A binder for this site on a Xanthomonas DUF4189 domain-containing protein faces a mixed chemical problem. The target presents nonpolar side chains on its strands, backbone groups that can accept or donate hydrogen bonds, and polar and charged neighbours. Covering the first means finding partners for any of the others that lose their water.

Target sequence: MSAPPPRPTGEWIKTWVAIVNADSTQEAWASSRMLSKEQAEDDALDQCRVAGYKGCTVTFTYRNQCVAISSPSSGATQGGIAGRADLAKAKSAAVGICKKNGGSGCSVIYSECSEPVFKKF

Starting binder: QAKSKISLSLLSFLLLIATLYARQYKKGGRGSAAAAELEEQIRRYLRRYGIDPEEFFAFAEEAADDFDLGDDDDDFEFSFDFDFLRALLPPPPP

Backbone model:
Amino acid sequence: MSAPPPRPTGEWIKTWVAIVNADSTQEAWASSRMLSKEQAEDDALDQCRVAGYKGCTVTFTYRNQCVAISSPSSGATQGGIAGRADLAKAKSAAVGICKKNGGSGCSVIYSECSEPVFKKF
Amino acid sequence: QAKSKISLSLLSFLLLIATLYARQYKKGGRGSAAAAELEEQIRRYLRRYGIDPEEFFAFAEEAADDFDLGDDDDDFEFSFDFDFLRALLPPPPP
Repeated sequence: MSAPPPRPTGEWIKTWVAIVNADSTQEAWASSRMLSKEQAEDDALDQCRVAGYKGCTVTFTYRNQCVAISSPSSGATQGGIAGRADLAKAKSAAVGICKKNGGSGCSVIYSECSEPVFKKF
Repeated sequence: QAKSKISLSLLSFLLLIATLYARQYKKGGRGSAAAAELEEQIRRYLRRYGIDPEEFFAFAEEAADDFDLGDDDDDFEFSFDFDFLRALLPPPPP
């Protein structure tokens, strides 16, 4: 006799990132792990405006997980990029691609996460 | 001393937006309304940084052809060539 699978108690919600630029700088402000597009935009705009810049504008919004980018130190010119729900898995996958391409000394050169959050019903 | 290498964050962000474009391209094709909205956002970003949209989209479309979606629609992976990607960036400061 086996029990039925447990009923889910919530769901994983992918989160939003927004990127904001201002007129007088090339730097950007980013929000992450936001539950809605509007919240991500508002947070990044607030960061830009609190810093005292004019012309704060949302330039890009997207929904993402964790991303890792790898590069070899020698042996190839190709790197890898991978996206996964878990940062460690993203890093491992990106390095794996770099090695498949024949790279030596493959390492993660960039990573970031806007990981999903668990939202209870 | 060492200051902004626009290159690392910008390089990584360009790869991210190419990935988002490739994923949308694979899911809905070029003609969908979602793909058109994403493309317009990307063009605004590229213009701000002086990156040629035609060269960027050629890179992203080539990535889409080699794009490997995982079991989850949001999982992804692909390889890219640093020499080609560097050619998209503005020249480094002296």

All structures and binding outcomes here come from computation, not measurement. Each trial changes binder residues in the working design, the best so far.

## Trial 1: position 13

Q: Phe13, in the binder's first helix, rests against target Ile19 and Phe60. What does Phe13 to Thr do?

A: The modelled interaction gets stronger, and the change stays. Thr13 only grazes target Asn21 and Thr59, but binder Leu16 now reaches target Phe60. Removing the ring may let the helix settle differently.

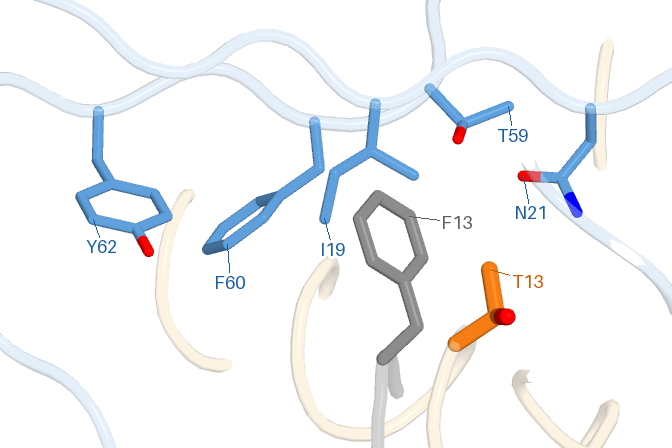
Phe13 to Thr near target Ile19 and Phe60, with the old side chain gray, the new one orange and target residues blue. Each close-up shows one of several predicted models, with close polar atoms joined by dashes; the discussion ignores those that don't recur across predictions.

## Trial 2: positions 10, 15 and 83

Q: Helical Leu10 brushes target Gln26, Leu15 meets target Ile69 and Ile81, and Asp83 touches target Thr77. What follows from Leu10 to Ala, Leu15 to Phe and Asp83 to Glu?

A: The variant ranks about the same and is set aside. Phe15 adds target Gly79 and Gly80, while the other two keep their partners. Extra contact need not improve a prediction.

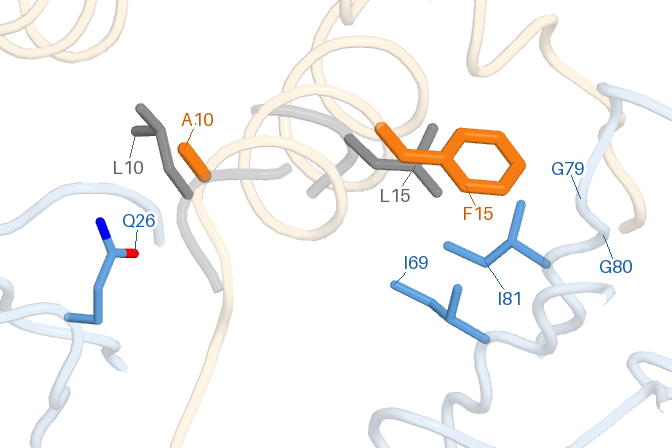
Leu15 to Phe and Leu10 to Ala, with target Gln26, Ile69 and Ile81.

## Trial 3: positions 16 and 76

Q: Leu16 contacts target Phe60 and Ile69. Strand residue Phe76 covers target Val67 and Ile81 and pairs its backbone with target Gly83. How do Leu16 to Lys and Phe76 to Asp fare?

A: They are predicted to weaken binding greatly and are dropped. No reliable pose emerges. Placing charges against nonpolar surface is probably costly, though either change could be responsible.

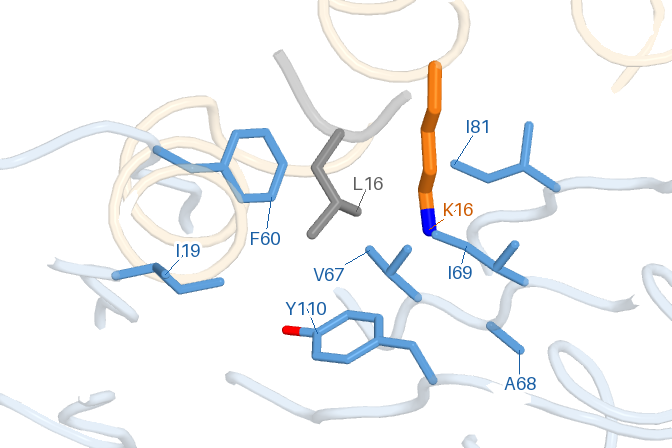
Leu16 to Lys, overlaid on the earlier pose, with target Phe60 and Ile69.

## Trial 4: positions 8, 12 and 49

Q: Loop residue Leu8 touches target Ala28 and Tyr110, Ser12 skims target Ile69 and Ile109, and Tyr49, in the second helix, hydrogen-bonds to target Thr25's backbone. What about Leu8 to Phe, Ser12 to Thr and Tyr49 to Lys?

A: This ranks better, and all three carry forward. Phe8 meets target Ile109 and Tyr110, Thr12 also meets Tyr110, and Lys49 bonds to target Ala22's backbone. This trial alone cannot divide the credit.

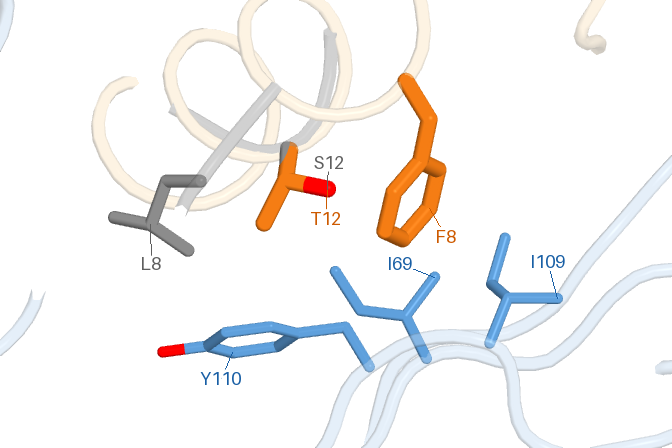
Leu8 to Phe and Ser12 to Thr near target Ile109 and Tyr110, with the old binder overlaid on the new pose.

## Trial 5: position 77

Q: Strand residue Glu77 lies against target Ala82 and Ile97 and forms a salt bridge with target Arg84. What does Glu77 to Pro do?

A: The modelled interaction gets far weaker, with no trustworthy pose, so Glu77 stays. Proline removes the charge and constrains the backbone, probably disrupting both the salt bridge and the strand.

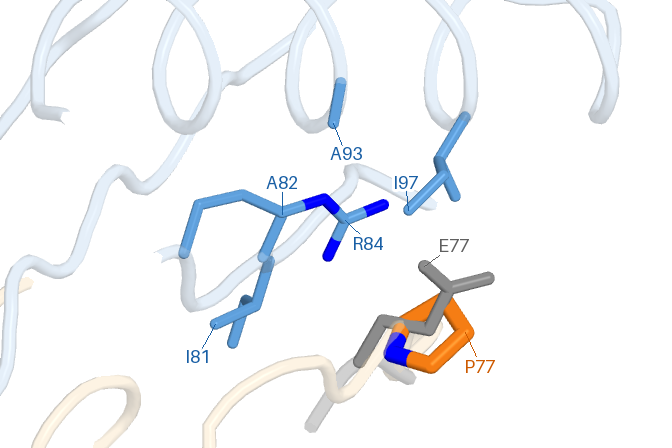
Glu77 to Pro, with target Ala82, Arg84 and Ile97.

## Trial 6: positions 8 and 12

Q: Phe8 touches target Ile109, and both it and Thr12 touch target Tyr110. What happens on reversing them, Phe8 to Leu and Thr12 to Ser?

A: The ranking barely moves, and the working design stands. Leu8 finds target Ile19, Ala28 and Tyr110, while Ser12 makes only glancing contact. This suggests that Lys49, whose amine suits backbone carbonyls, supplied much of trial 4's gain.

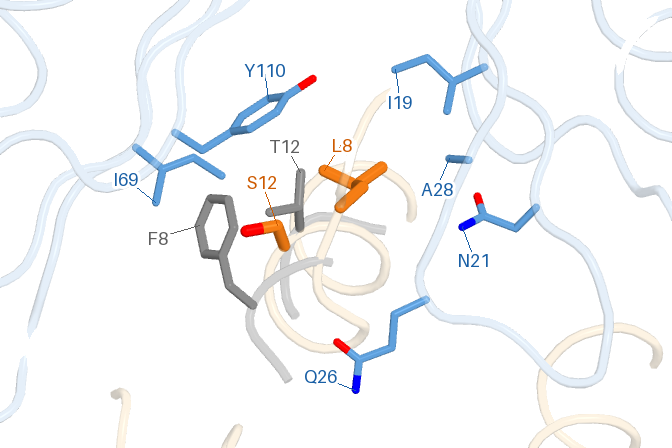
Phe8 to Leu and Thr12 to Ser near target Ala28 and Tyr110, with the old binder overlaid on the new pose.

## Trial 7: position 82

Q: Phe82, in the fourth helix, spreads across target Ser71, Pro72, Gln78, Gly79 and Ile109, and its backbone bonds to target Thr77. What comes of Phe82 to Val?

A: Predicted binding is essentially unchanged, and Phe82 remains. Val82 touches only Thr77 but preserves the backbone bond, so the large ring appears dispensable.

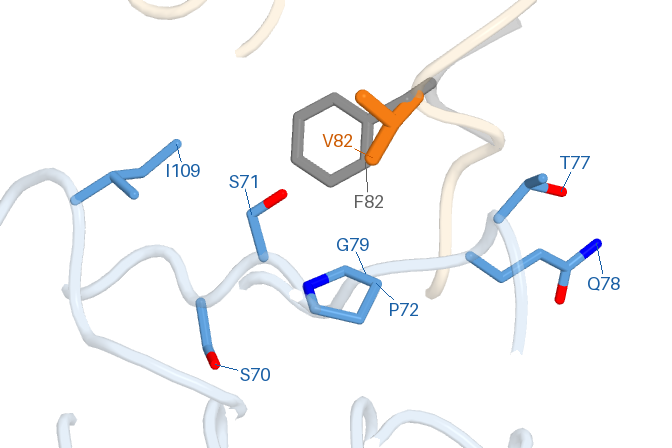
Phe82 to Val, with target Ser71, Thr77 and Ile109.

## Trial 8: positions 15 and 89

Q: Leu15 touches target Ile69, while loop residue Leu89 has no lasting target partner. How do Leu15 to Ile and Leu89 to Ala perform?

A: The pair is predicted to strengthen binding and is kept. Ile15 spans target Ile69 and Ile81, and Ala89 stays uninvolved. The branched side chain may fit this nonpolar patch better, although it is not tested alone.

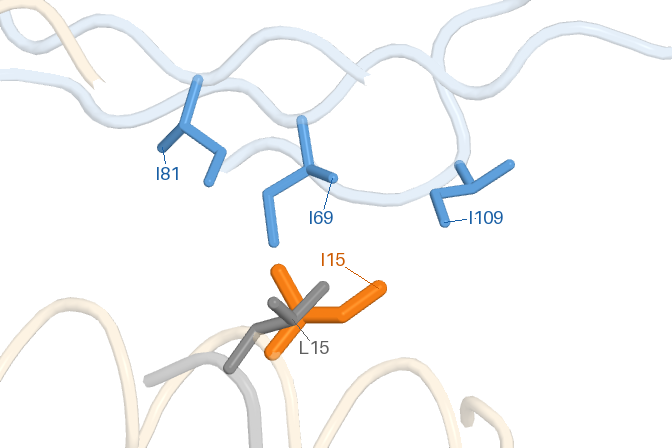
Leu15 to Ile, with target Ile69 and Ile81.

## Trial 9: positions 7 and 45

Q: Loop residue Ser7 sits against target Glu27 and Trp29, and helical Tyr45 against target Asn21 and Thr59. What about Ser7 to His with Tyr45 to Leu?

A: The variant ranks worse and is discarded. His7 keeps only Trp29, and Leu45 keeps both partners. Leucine may suit those polar neighbours less well, but the contacts do not settle the cause.

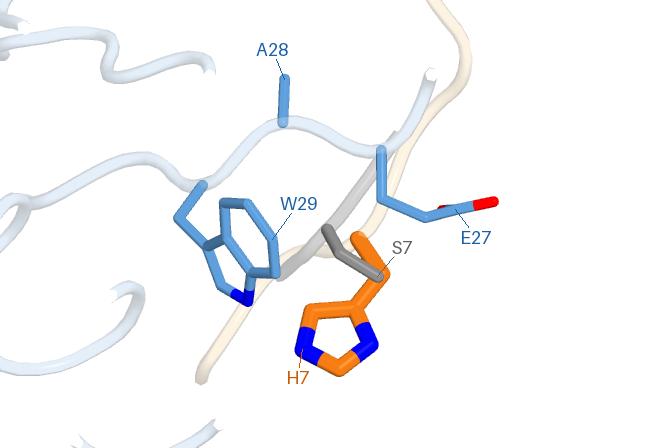
Ser7 to His, with target Glu27 and Trp29.

## Trial 10: position 16

Q: Leu16 now contacts target Phe60, Ile69 and Tyr110. What does Leu16 to Ile do?

A: The modelled interaction gets stronger, and Ile16 joins the working design. It lies against target Ile19 and Tyr110, while binder Ile42 and Tyr45 pick up target Phe60. A differently shaped nonpolar side chain seems to help both helices seat.

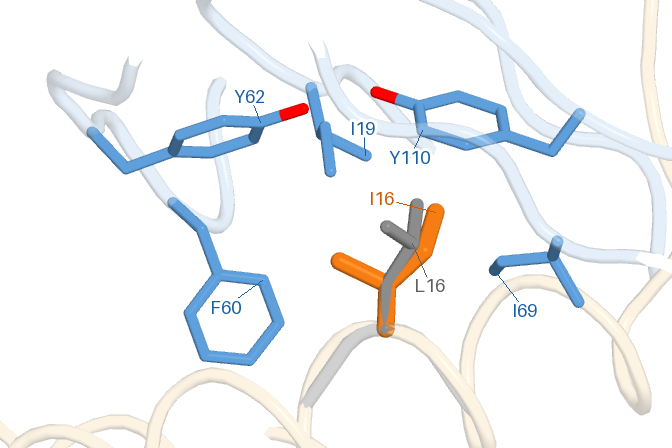
Leu16 to Ile, with target Ile19, Phe60 and Tyr110.

## Trial 11: position 82

Q: Phe82 now covers target Ile69, Ser71, Gly79 and Ile81. What is the effect of Phe82 to His?

A: It ranks far worse and is dropped. His82 hydrogen-bonds to target Ser71 and retains the backbone bond to target Thr77, but leaves both isoleucines. Since valine was tolerated earlier, polarity is a likelier problem than lost size.

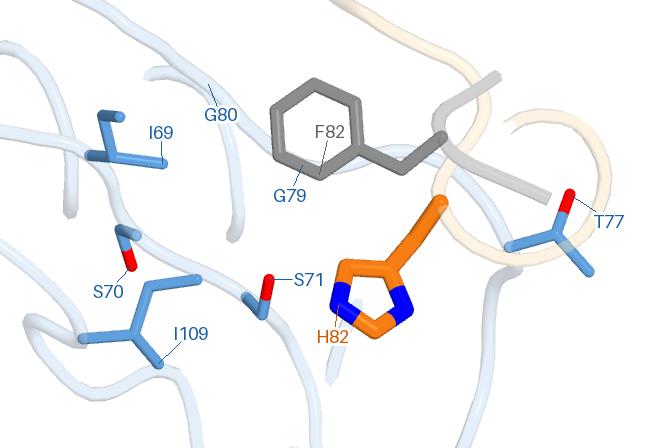
Phe82 to His, with target Ile69, Ser71 and Thr77.

## Trial 12: positions 9, 38 and 80

Q: Ser9 grazes target Gln26, and helical Leu38 has no stable contact. Loop residue Phe80 rests on target Ile81 and pairs its backbone with target Gly79. What follows from Ser9 to Asn, Leu38 to Phe and Phe80 to Tyr?

A: The set is predicted to weaken binding sharply and is rejected. Asn9 still grazes Gln26, Phe38 reaches target Phe60, and Tyr80 bonds to target Ser70's backbone. Binder Ser79, however, loses its hydrogen bond to target Gly79. No single change can yet be blamed.

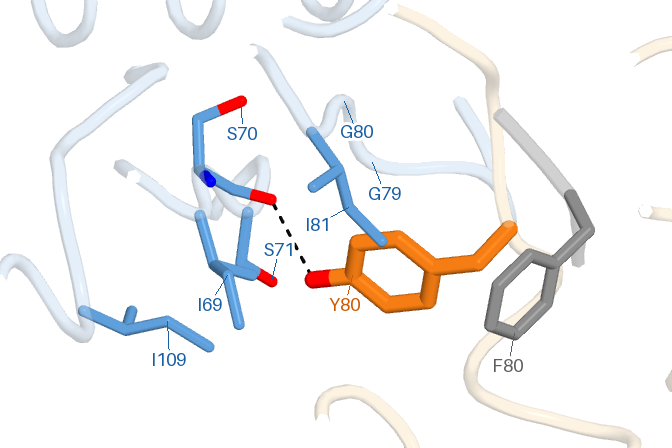
Phe80 to Tyr, with target Ser70, Gly79 and Ile81.

## Trial 13: positions 6 and 80

Q: Loop residue Ile6 has no steady partner, and Phe80 rests on target Ile81. How does Ile6 to Gly with Phe80 to Tyr fare?

A: The modelled interaction gets much weaker, so neither stays. Gly6 skims target Trp29 and Gln47. Tyr80 again bonds to target Ser70 while binder Ser79 loses its bond, casting suspicion on the tyrosine.

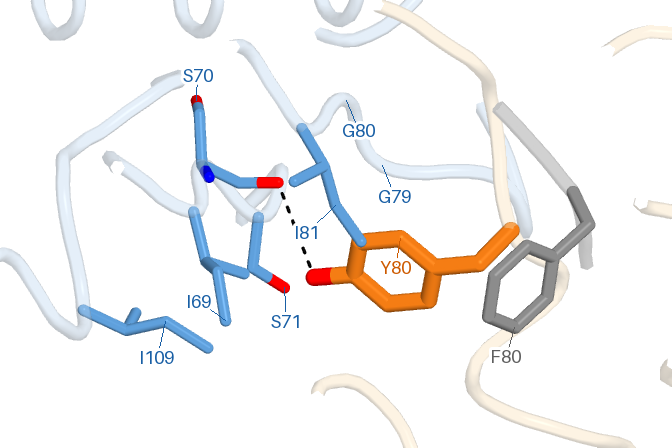
Phe80 to Tyr, with target Ile69, Ser70 and Ile81.

## Trial 14: positions 6 and 17

Q: Ile6 lacks a steady contact, and helical Ile17 touches target Phe60. What about Ile6 to Gly with Ile17 to Met?

A: The variant ranks level with the working design and is not adopted. Gly6 brushes target Trp29, and Met17 keeps Phe60, so both substitutions seem tolerated.

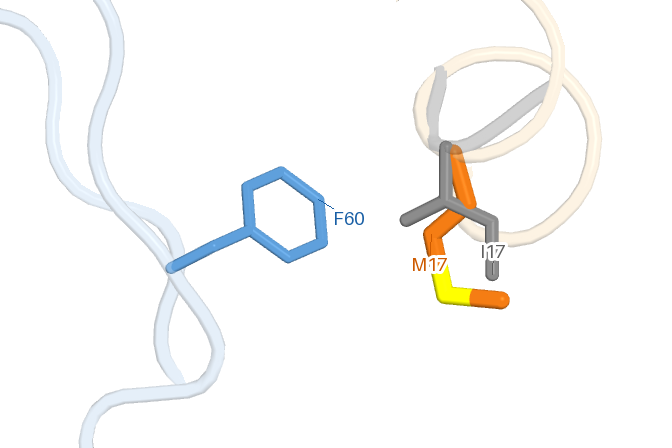
Ile17 to Met, with target Phe60.

## Trial 15: positions 6, 7 and 80

Q: Ile6 is unpartnered, Ser7 touches target Glu27 and Trp29, and Phe80 touches target Ile81. What do Ile6 to Gly, Ser7 to His and Phe80 to Tyr do together?

A: They rank far worse and are discarded. Gly6 pairs its backbone with target Ala30, and His7 keeps both partners. Tyr80 makes no bond to target Ser70 here, yet binder Ser79 still loses its own, so the Ser70 bond cannot be the whole explanation.

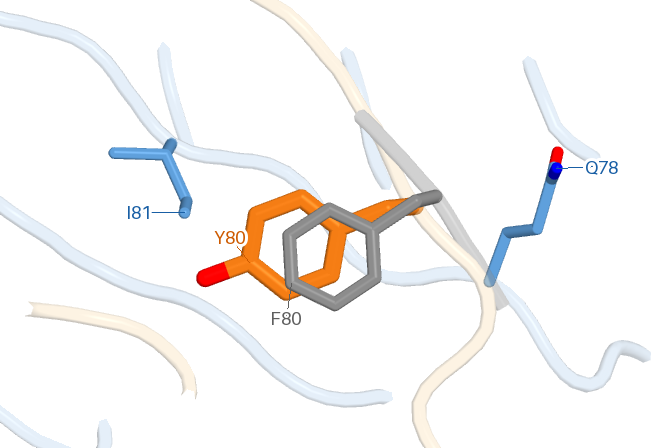
Phe80 to Tyr, with target Gln78 and Ile81.

## Trial 16: positions 5 and 80

Q: Loop residue Lys5 brushes target Gln47 and Glu112, and Phe80 lies on target Ile81. What comes of Lys5 to Ser with Phe80 to Tyr?

A: Predicted binding weakens greatly, and the working design stands. Ser5 hydrogen-bonds to target Gln47 and Tyr80 to target Ser70, but these apparently cannot offset the disturbance around binder Ser79 and Phe82, which both lose contacts.

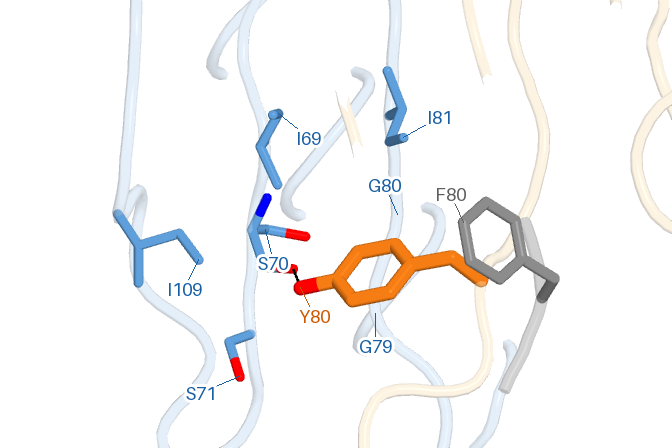
Phe80 to Tyr, with target Ser70, Ser71 and Gly79.

## Trial 17: position 80

Q: Phe80 touches target Ile81 and pairs with target Gly79. What does Phe80 to Tyr do alone?

A: It ranks far worse and is dropped, showing that this change suffices. Tyr80 bonds to target Ser70 but leaves Ile81, and binder Ser79 again loses its bond. The added hydroxyl probably forces this loop to shift.

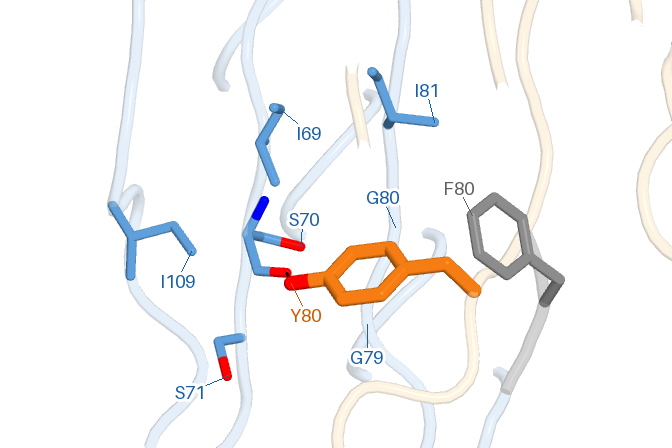
Phe80 to Tyr, with target Ile69, Ser70 and Gly80.

## Trial 18: positions 7 and 80

Q: Ser7 sits against target Glu27 and Trp29, and Phe80 against target Ile81. How does Ser7 to His with Phe80 to Tyr perform?

A: The modelled interaction gets far weaker, and neither is kept. His7 gains a hydrogen bond to target Glu27, but Tyr80 repeats its behaviour from trial 17 and probably dominates.

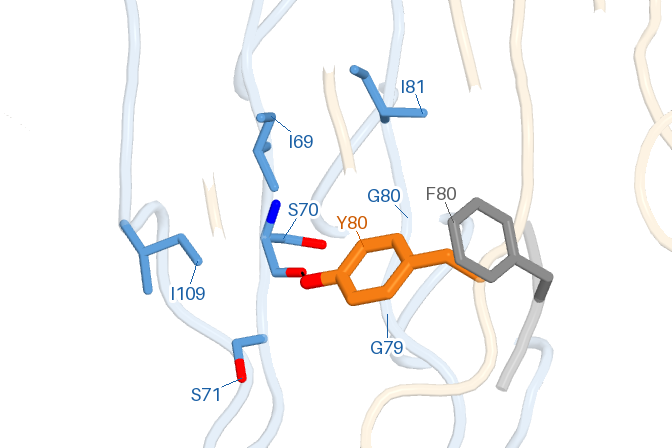
Phe80 to Tyr, with target Ser70, Gly79 and Gly80.

## What the target wants

The best design comes from trial 10. It ranks far better than the start, has a confidently predicted interface, and carries Phe8, Thr12, Thr13, Ile15, Ile16, Lys49 and Ala89.

Final binder: QAKSKISFSLLTTLIIIATLYARQYKKGGRGSAAAAELEEQIRRYLRRKGIDPEEFFAFAEEAADDFDLGDDDDDFEFSFDFDFLRALAPPPPP

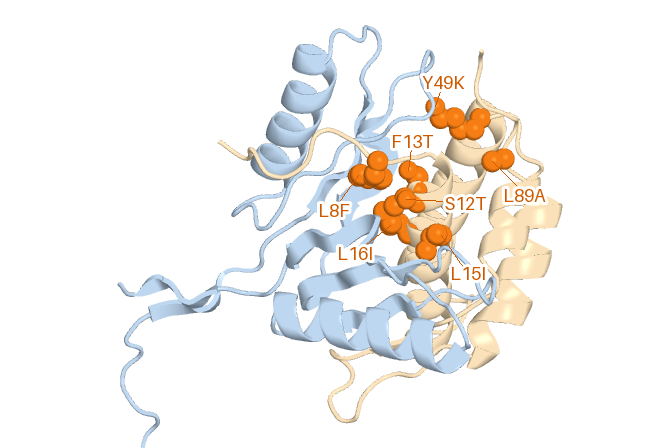
The whole final complex, with the target pale blue, the binder pale orange and side chains that differ from the start as orange spheres.

The predictions favor nonpolar binder side chains against target Ile19, Phe60, Ile69, Ile81 and Tyr110, particularly isoleucine at 16 and possibly at 15, with threonine rather than phenylalanine at 13. Lysine at binder position 49 appears to suit the backbone of target Ala22 and Thr25.

They also favor preserving the backbone pairing of binder residues 76, 78, 80 and 82 with target Gly83, Ile81, Gly79 and Thr77. That stretch does best with Glu77 facing target Arg84, phenylalanine at 76 and 80, and a nonpolar residue at 82. They disfavor proline at 77, tyrosine at 80, histidine at 82, and charges placed together at 16 and 76. Here, a new hydrogen bond is no guarantee of stronger predicted binding.